The surface this binder covers is a shallow groove on a small bacterial protein, an ArsR family transcriptional regulator from an Armatimonadota bacterium. Greasy side chains from a helix and the loop after it form its middle, and charged and polar groups line its edges. The binder is a nanobody, which reaches the surface with its three CDR loops. Every structure and every ranking below is computed by a model; no binding has been measured.

Target sequence: MDDASLLKIAKAIADPTRYALLKAIAQREEISCGQLAELFPIAQATVSHHLSQLVDAGLVQMRKHRQHHYFRLRRETVEQFGQNLMESLGGNKEPVTTP

Starting nanobody sequence: EVQLLESGGGLVQPGGSLRLSCAASGRTFDIAAIGWFRQAPGKGREFVATIFQYMDMKYYGDSVKGRFTISRDNSKNTAYLQMNSLRAEDTAVYYCAAVGPRKKGLTTSEKYSYWGQGTQVTVSS

Predicted structure:
Amino acid sequence: MDDASLLKIAKAIADPTRYALLKAIAQREEISCGQLAELFPIAQATVSHHLSQLVDAGLVQMRKHRQHHYFRLRRETVEQFGQNLMESLGGNKEPVTTP
Amino acid sequence: EVQLLESGGGLVQPGGSLRLSCAASGRTFDIAAIGWFRQAPGKGREFVATIFQYMDMKYYGDSVKGRFTISRDNSKNTAYLQMNSLRAEDTAVYYCAAVGPRKKGLTTSEKYSYWGQGTQVTVSS
Repeated sequence: MDDASLLKIAKAIADPTRYALLKAIAQREEISCGQLAELFPIAQATVSHHLSQLVDAGLVQMRKHRQHHYFRLRRETVEQFGQNLMESLGGNKEPVTTP
Repeated sequence: EVQLLESGGGLVQPGGSLRLSCAASGRTFDIAAIGWFRQAPGKGREFVATIFQYMDMKYYGDSVKGRFTISRDNSKNTAYLQMNSLRAEDTAVYYCAAVGPRKKGLTTSEKYSYWGQGTQVTVSS
């Protein structure tokens, strides 16, 4: 991923509330906005706002079923972010997964 | 389903310290908050402390504020209650309790869905 994508993800997780929401989503296969809002001492509208930012950054995938929106972590995005951050800063000179 | 198991109770002298542990098992990611209540003989349950699972937010009862500290280790699904400067009035059965989704009134025992069996704390010379 390029530097612009890297920074977009970094900005998305920089908020303490948004990162806590991301961690809660990661603990399960998927969760609805309403269910997630019941785990936090914040309004559901605030949860929905943070979720849209996580979706826009590619960290969370949204799925609509009937009248509910369900969210799951995009684990490949998190993995790529970690690897590309290390490469961007020159911390990994040899590929971990080369044959 | 969530199961809670307390440990760490016992007999201690006034001014002493104890650390209670509450190990949670089962669907622990559905716990919004975990906390402690206590019940002295002939009295109702009194709120002691609670902590949210996903945010660094804690509440304490007025009678224990400044003496007791609640904490969590999420890697162990365990909450701790560090009780310092213990007094005879702290003698009670201490119950670990957890609230699932829909957690308002976290100082009210009726809002907590899961309960441990209780551990006795006795402060006596």

Residues are numbered sequentially along each chain. In the starting model, the nanobody's CDR2 supplies most of the greasy contact: F52 and M57 rest on target P41, M55 on F40 and P41, and Y54 on A24, L39 and F40. From CDR1, F29 lies on Q27 and R28, D30 forms a salt bridge with R28, and A32 sits against L39. From CDR3, P101 touches E38 and L39, R102 bonds backbone to backbone with E38, and the K103 side chain hydrogen-bonds to the backbone of A37 and F40. This design is the first reference, and each variant is compared with the reference of its moment.

The first variant combines F52W in CDR2 with K103P in CDR3. F52 touches only target P41, while K103 holds two backbone hydrogen bonds. The variant comes out ahead in the prediction and becomes the reference. W52 now covers L39, F40 and P41, while P103 merely grazes E38 and the K103 bonds are gone. Nearby, R102 gains a salt bridge with E38. A likely reason is the larger aromatic surface of tryptophan, though the two changes are not separated.

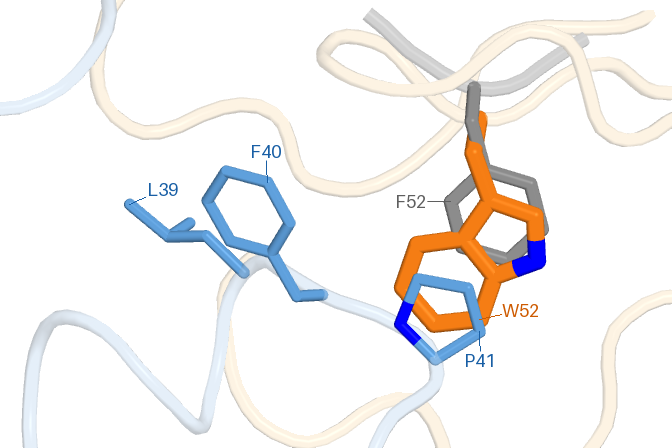
Close-up of F52W, with the old side chain in gray, the new one in orange and target residues L39, F40 and P41 in blue. The close-ups each come from a single predicted structure, whose polar contacts are dashed; some don't hold up in repeat predictions, and the text doesn't count them.

Next come P101T and R102K, neighbors in CDR3. P101 rests on target E38 and L39; R102 has its backbone bond and salt bridge with E38. Predicted affinity stays about level, so the reference is kept. T101 still touches E38 but leaves L39, and K102 keeps packing against E38 without the bond or the salt bridge. The contacts shrink, yet the ranking hardly moves, and they don't explain why.

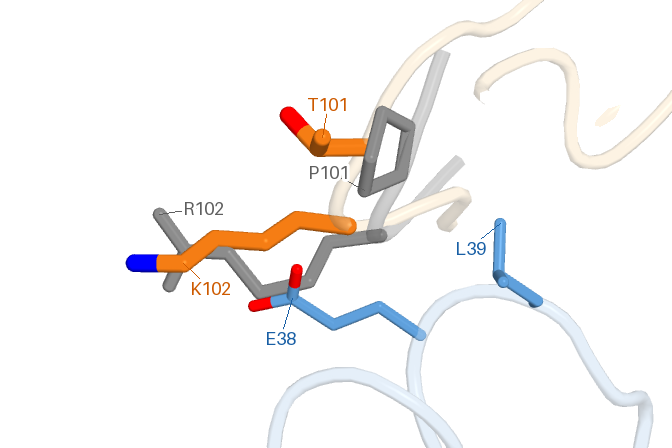
Close-up of P101T and R102K beside target residues E38 and L39.

P101T returns, this time with G105D, a CDR3 position with no steady target contact. This variant comes out ahead, and both changes enter the reference. T101 again touches only E38, and D105 makes no steady contact. R102 trades its salt bridge for a backbone hydrogen bond to E38 and a side-chain bond to the backbone of I42. The new bonds may help, but the contacts don't show which change brings them.

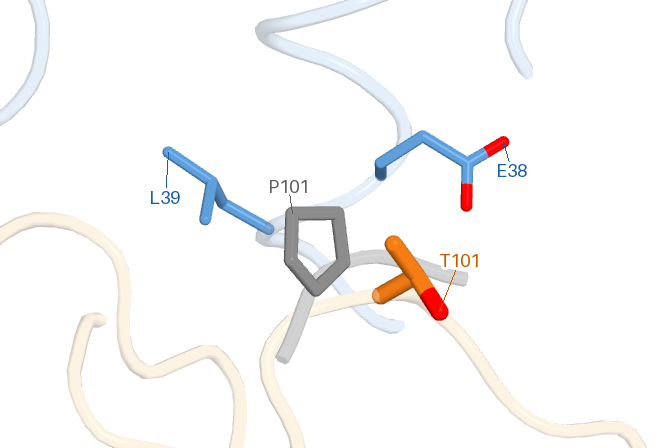
Close-up of P101T beside target residues E38 and L39.

The following variant alters two CDR2 aromatics, W52L and Y54I. W52 spans target L39, F40 and P41; Y54 sits on A24, L39 and F40. Predicted affinity falls sharply and the reference stands. The model no longer places the binder with confidence, so no new contacts can be read. Losing two aromatic rings at once probably costs too much greasy surface.

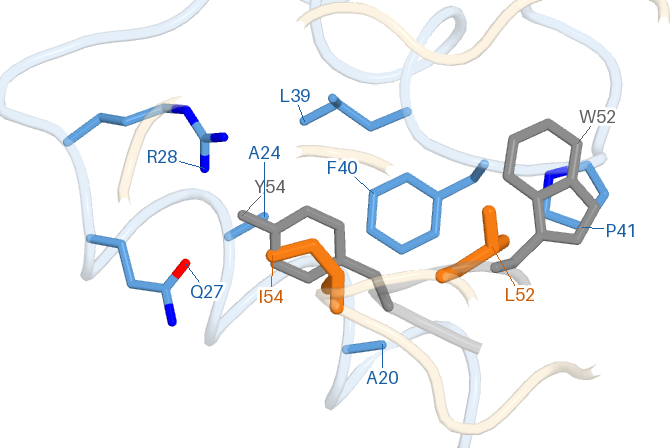
Close-up of W52L and Y54I around target residues A24, L39, F40 and P41.

Y54L now joins T101R. Y54 has the same three partners as before, and T101 touches target E38. The variant lands far behind the reference, which is unchanged, and again the model settles on no reliable placement. Leucine is greasy but lacks tyrosine's ring and hydroxyl, which may matter here; the share owed to T101R is unknown.

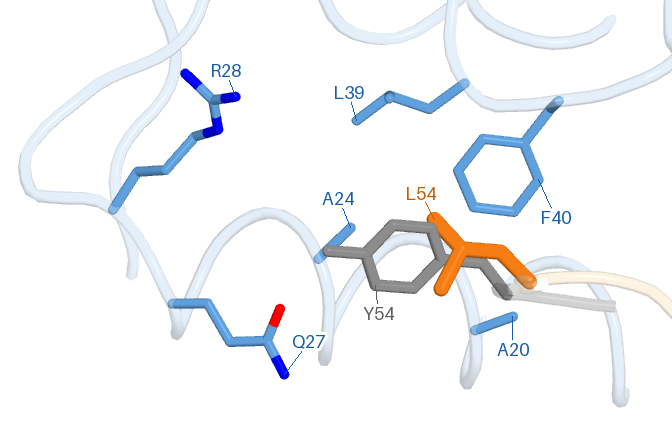
Close-up of Y54L around target residues A24, L39 and F40.

In I31H plus Y54R, the CDR1 residue I31 only brushes target L39, while Y54 is the same central contact. The prediction drops a long way and the reference remains. With no trustworthy pose, the contacts cannot be compared. A charged arginine is plausibly a poor replacement for an aromatic ring between A24, L39 and F40.

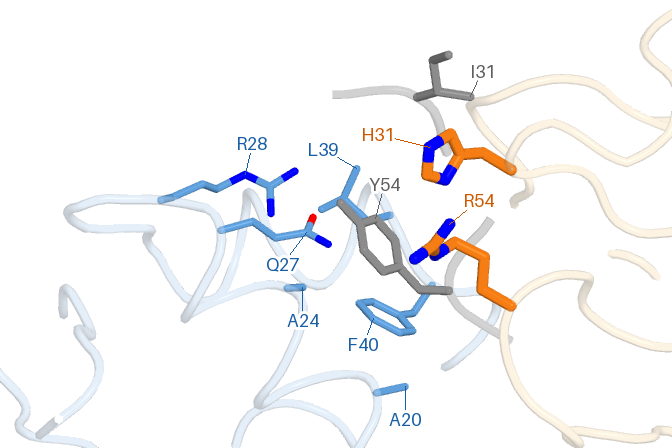
Close-up of I31H and Y54R around target residues A24, L39 and F40.

Q53W and R102K come next. Q53, in CDR2, has no steady target contact. R102 packs on target E38, shares backbone bonds with it, and reaches the backbone of I42 with its side chain. The variant comes out ahead and is the new reference. K102 keeps all of those contacts and adds a side-chain bond to the backbone of F40, which may contribute. W53 still makes no steady contact, so any benefit from it goes unexplained.

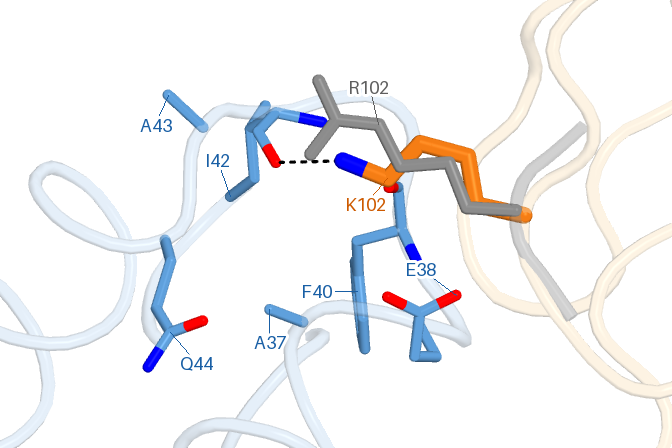
Close-up of R102K near target residues E38, F40 and I42.

The next pair is I31L and W52Y. I31 grazes target L39, and W52 covers L39, F40 and P41. The prediction calls it roughly a tie, and the reference is retained. L31 grazes L39 just as I31 did. Y52 holds F40 and P41 but gives up L39, and K102 loses its backbone bond to E38. Tyrosine's ring, smaller than tryptophan's but still aromatic, may preserve enough contact.

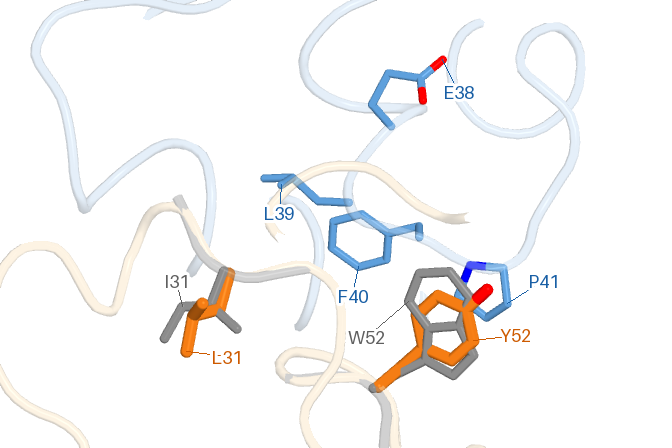
Close-up of I31L and W52Y near target residues L39, F40 and P41.

A32I is then paired with T101K. A32 is a small CDR1 residue against target L39, and T101 touches E38. Predicted affinity falls far below the reference, which holds. I32 still meets L39, but K101 has no steady contact. F29 leaves R28, D30 loses its salt bridge there, and K102 loses its backbone-to-backbone bond with E38. New bonds from Y54 to R28 and from K102 to the backbone of A37 don't make up for this. The bulkier isoleucine may crowd the interface.

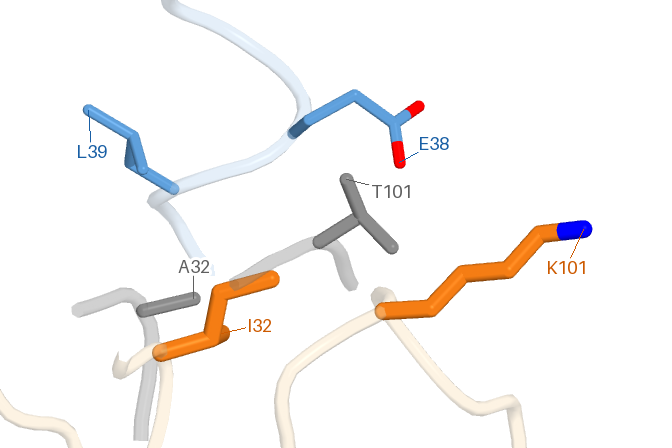
Close-up of A32I and T101K beside target residues E38 and L39.

W52Y reappears, now with T101R. The old residues are W52 on target L39, F40 and P41, and T101 on E38. This variant is far behind, and the reference stays. R101 does gain a salt bridge with E38, but Y52 keeps only P41. K102 loses its backbone bond to E38 and its side-chain bonds to the backbone of F40 and I42, while the binder's R72 comes close to the target's K23, two like charges. One new salt bridge probably cannot repay those losses.

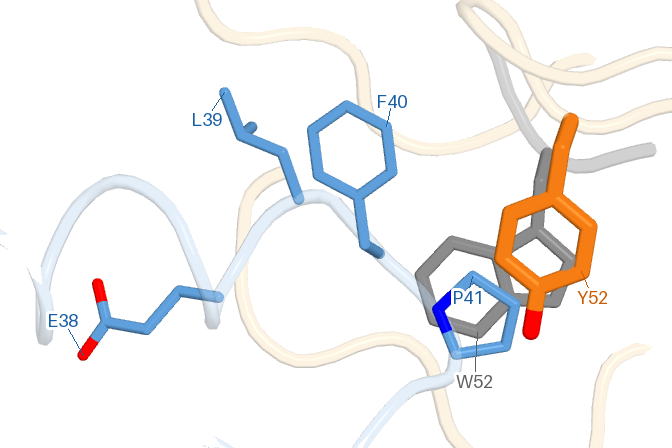
Close-up of W52Y near target residues L39, F40 and P41.

F29I and M57G follow. F29 packs on target Q27 and R28 and bonds to R28 through its backbone; M57, in CDR2, rests on P41. The variant comes out behind, so the reference is kept. I29 retains every contact F29 had, but G57 has none. D30 also loses its salt bridge with R28, and W52 its hold on L39. Glycine has no side chain to cover P41, a likely part of the cost.

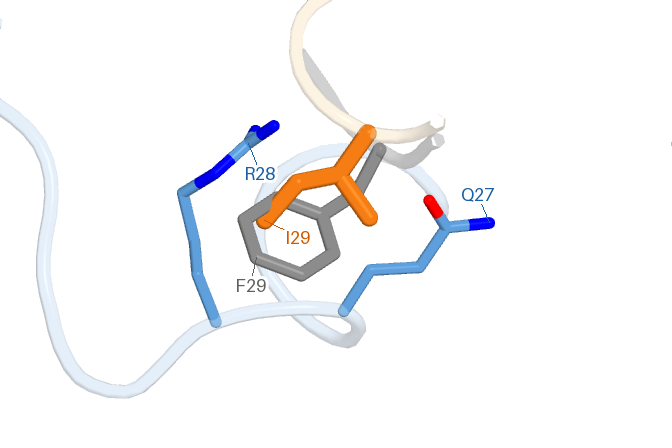
Close-up of F29I beside target residues Q27 and R28.

D30Y and Y54I are tried together. D30 forms a salt bridge with target R28, and Y54 fills its usual place on A24, L39 and F40. The prediction falls steeply, the reference is unchanged, and no dependable pose remains to inspect. Y30 cannot supply the negative charge that faced R28, and I54 removes an aromatic ring; either could be responsible.

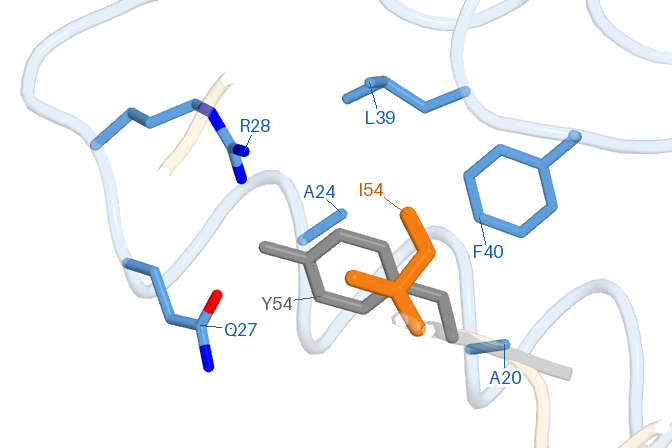
Close-up of Y54I around target residues A24, L39 and F40.

D30E keeps the charge and lengthens the side chain, while A32V adds bulk. D30 bonds with target R28, and A32 touches L39. The variant finishes far behind, leaving the reference in place. E30 makes no steady contact, although V32 stays on L39. F29 comes off Q27 and R28, and T101 off E38; K102 gains a bond to the backbone of A37. Charge alone evidently doesn't guarantee the salt bridge, and extra size at either position may disturb the fit.

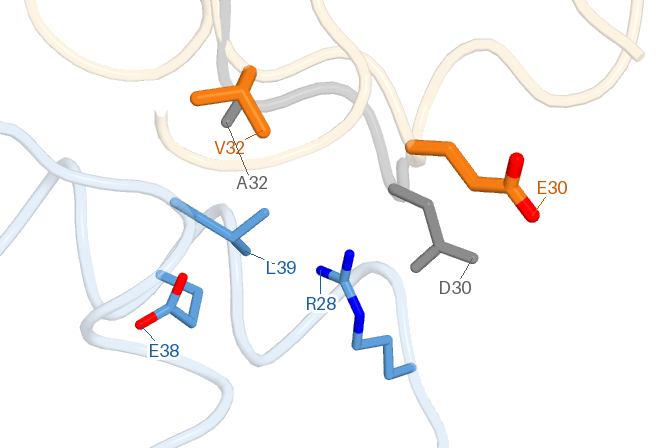
Close-up of D30E and A32V near target residues R28, E38 and L39.

A33L in CDR1 and K111N in CDR3 alter two positions with no steady target contact. The variant comes out ahead and becomes the reference. Neither L33 nor N111 touches the target steadily, so the contacts don't explain the gain.

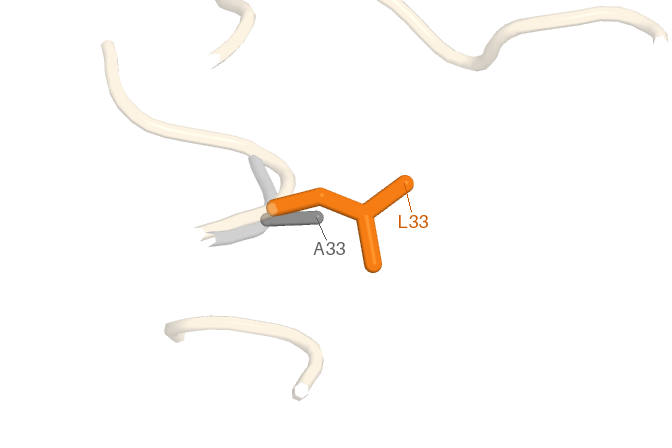
Close-up of A33L, where no target residue lies near enough to be drawn.

D30G and G100Y are next. D30 has its salt bridge with target R28, and G100, in CDR3, skims E38 and L39. Predicted affinity falls, and the reference stays. G30 only skims Q27 and L39, and Y100 does no more than G100 did. Y54 gains contact and a hydrogen bond with Q27, but F29 loses its backbone bond to R28, and the binder's R27 now sits near that same R28. Without D30's negative charge, nothing there offsets the two positive ones.

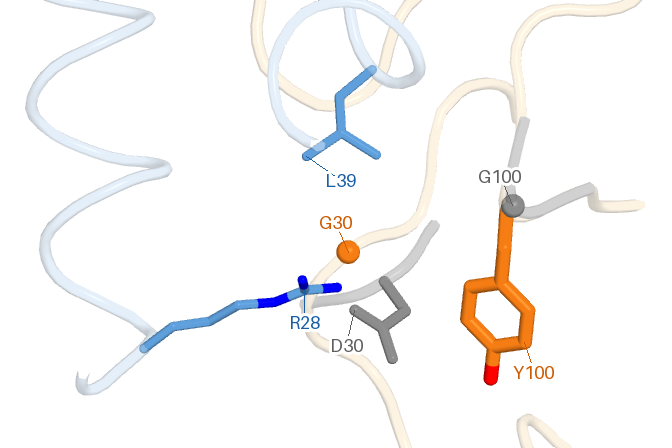
Close-up of D30G and G100Y near target residues R28 and L39.

D30Q is combined with T101R. D30 pairs with target R28, and T101 touches E38. The result is about even, and the reference is not replaced. Q30 lightly touches R28 and L39 without a salt bridge, while R101 packs on E38. Glutamine is polar but uncharged, so the model seems able to tolerate losing this salt bridge in some settings.

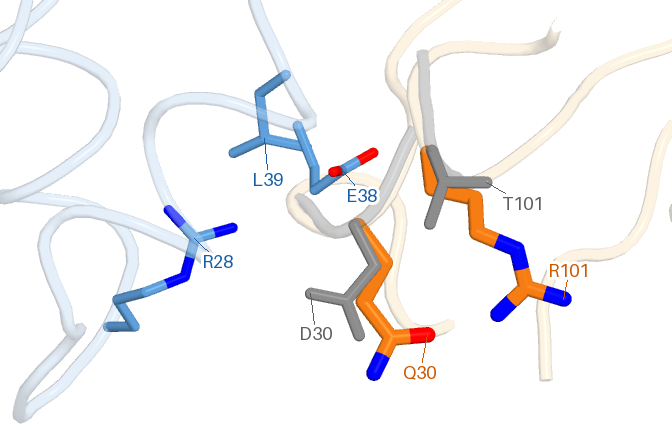
Close-up of D30Q and T101R near target residues R28, E38 and L39.

The best design overall is therefore the reference set by A33L and K111N. It carries F52W, K103P, P101T, G105D, Q53W, R102K, A33L and K111N, and its predicted affinity is far above that of the starting nanobody.

Final nanobody sequence: EVQLLESGGGLVQPGGSLRLSCAASGRTFDIALIGWFRQAPGKGREFVATIWWYMDMKYYGDSVKGRFTISRDNSKNTAYLQMNSLRAEDTAVYYCAAVGTKPKDLTTSENYSYWGQGTQVTVSS

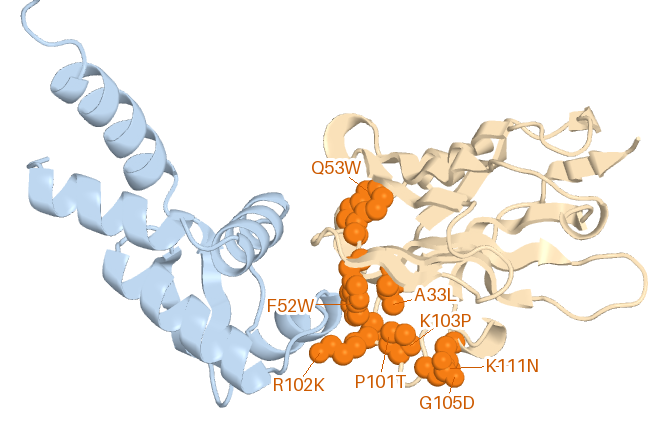
The whole final complex, with the target in pale blue, the nanobody in pale orange and the side chains that differ from the start as orange spheres.

What this target wants, as far as the predictions go, is an aromatic center with polar edges. At binder position 52 they favor a broad aromatic over target L39, F40 and P41: tryptophan serves well, and tyrosine is level in one pairing but far behind in another. Position 54 favors tyrosine on A24, L39 and F40; leucine, isoleucine and arginine all fall far behind, though always beside a second change. M57 is worth keeping over P41, since glycine there leaves a gap, with the caveat that F29 changed too.

Around the edges, position 30 favors aspartate facing R28. Glutamine is about even in its one pairing, while glycine, glutamate and tyrosine trail in theirs. Position 32 favors small alanine against L39, as both larger replacements do badly in company with other changes. Position 102 favors a long, positively charged side chain that packs on E38 and reaches the backbone of the loop beyond it; lysine and arginine both fit. At 101, threonine is a sound choice, while lysine or arginine brings no predicted gain in any pairing, even when a salt bridge with E38 forms.

Avoid trading the central rings for aliphatic or charged side chains, and avoid adding bulk at 32. Finally, Q53W, G105D, A33L and K111N all arrive in variants that come out ahead without touching the target steadily themselves, a reminder that contacts alone don't account for every predicted gain.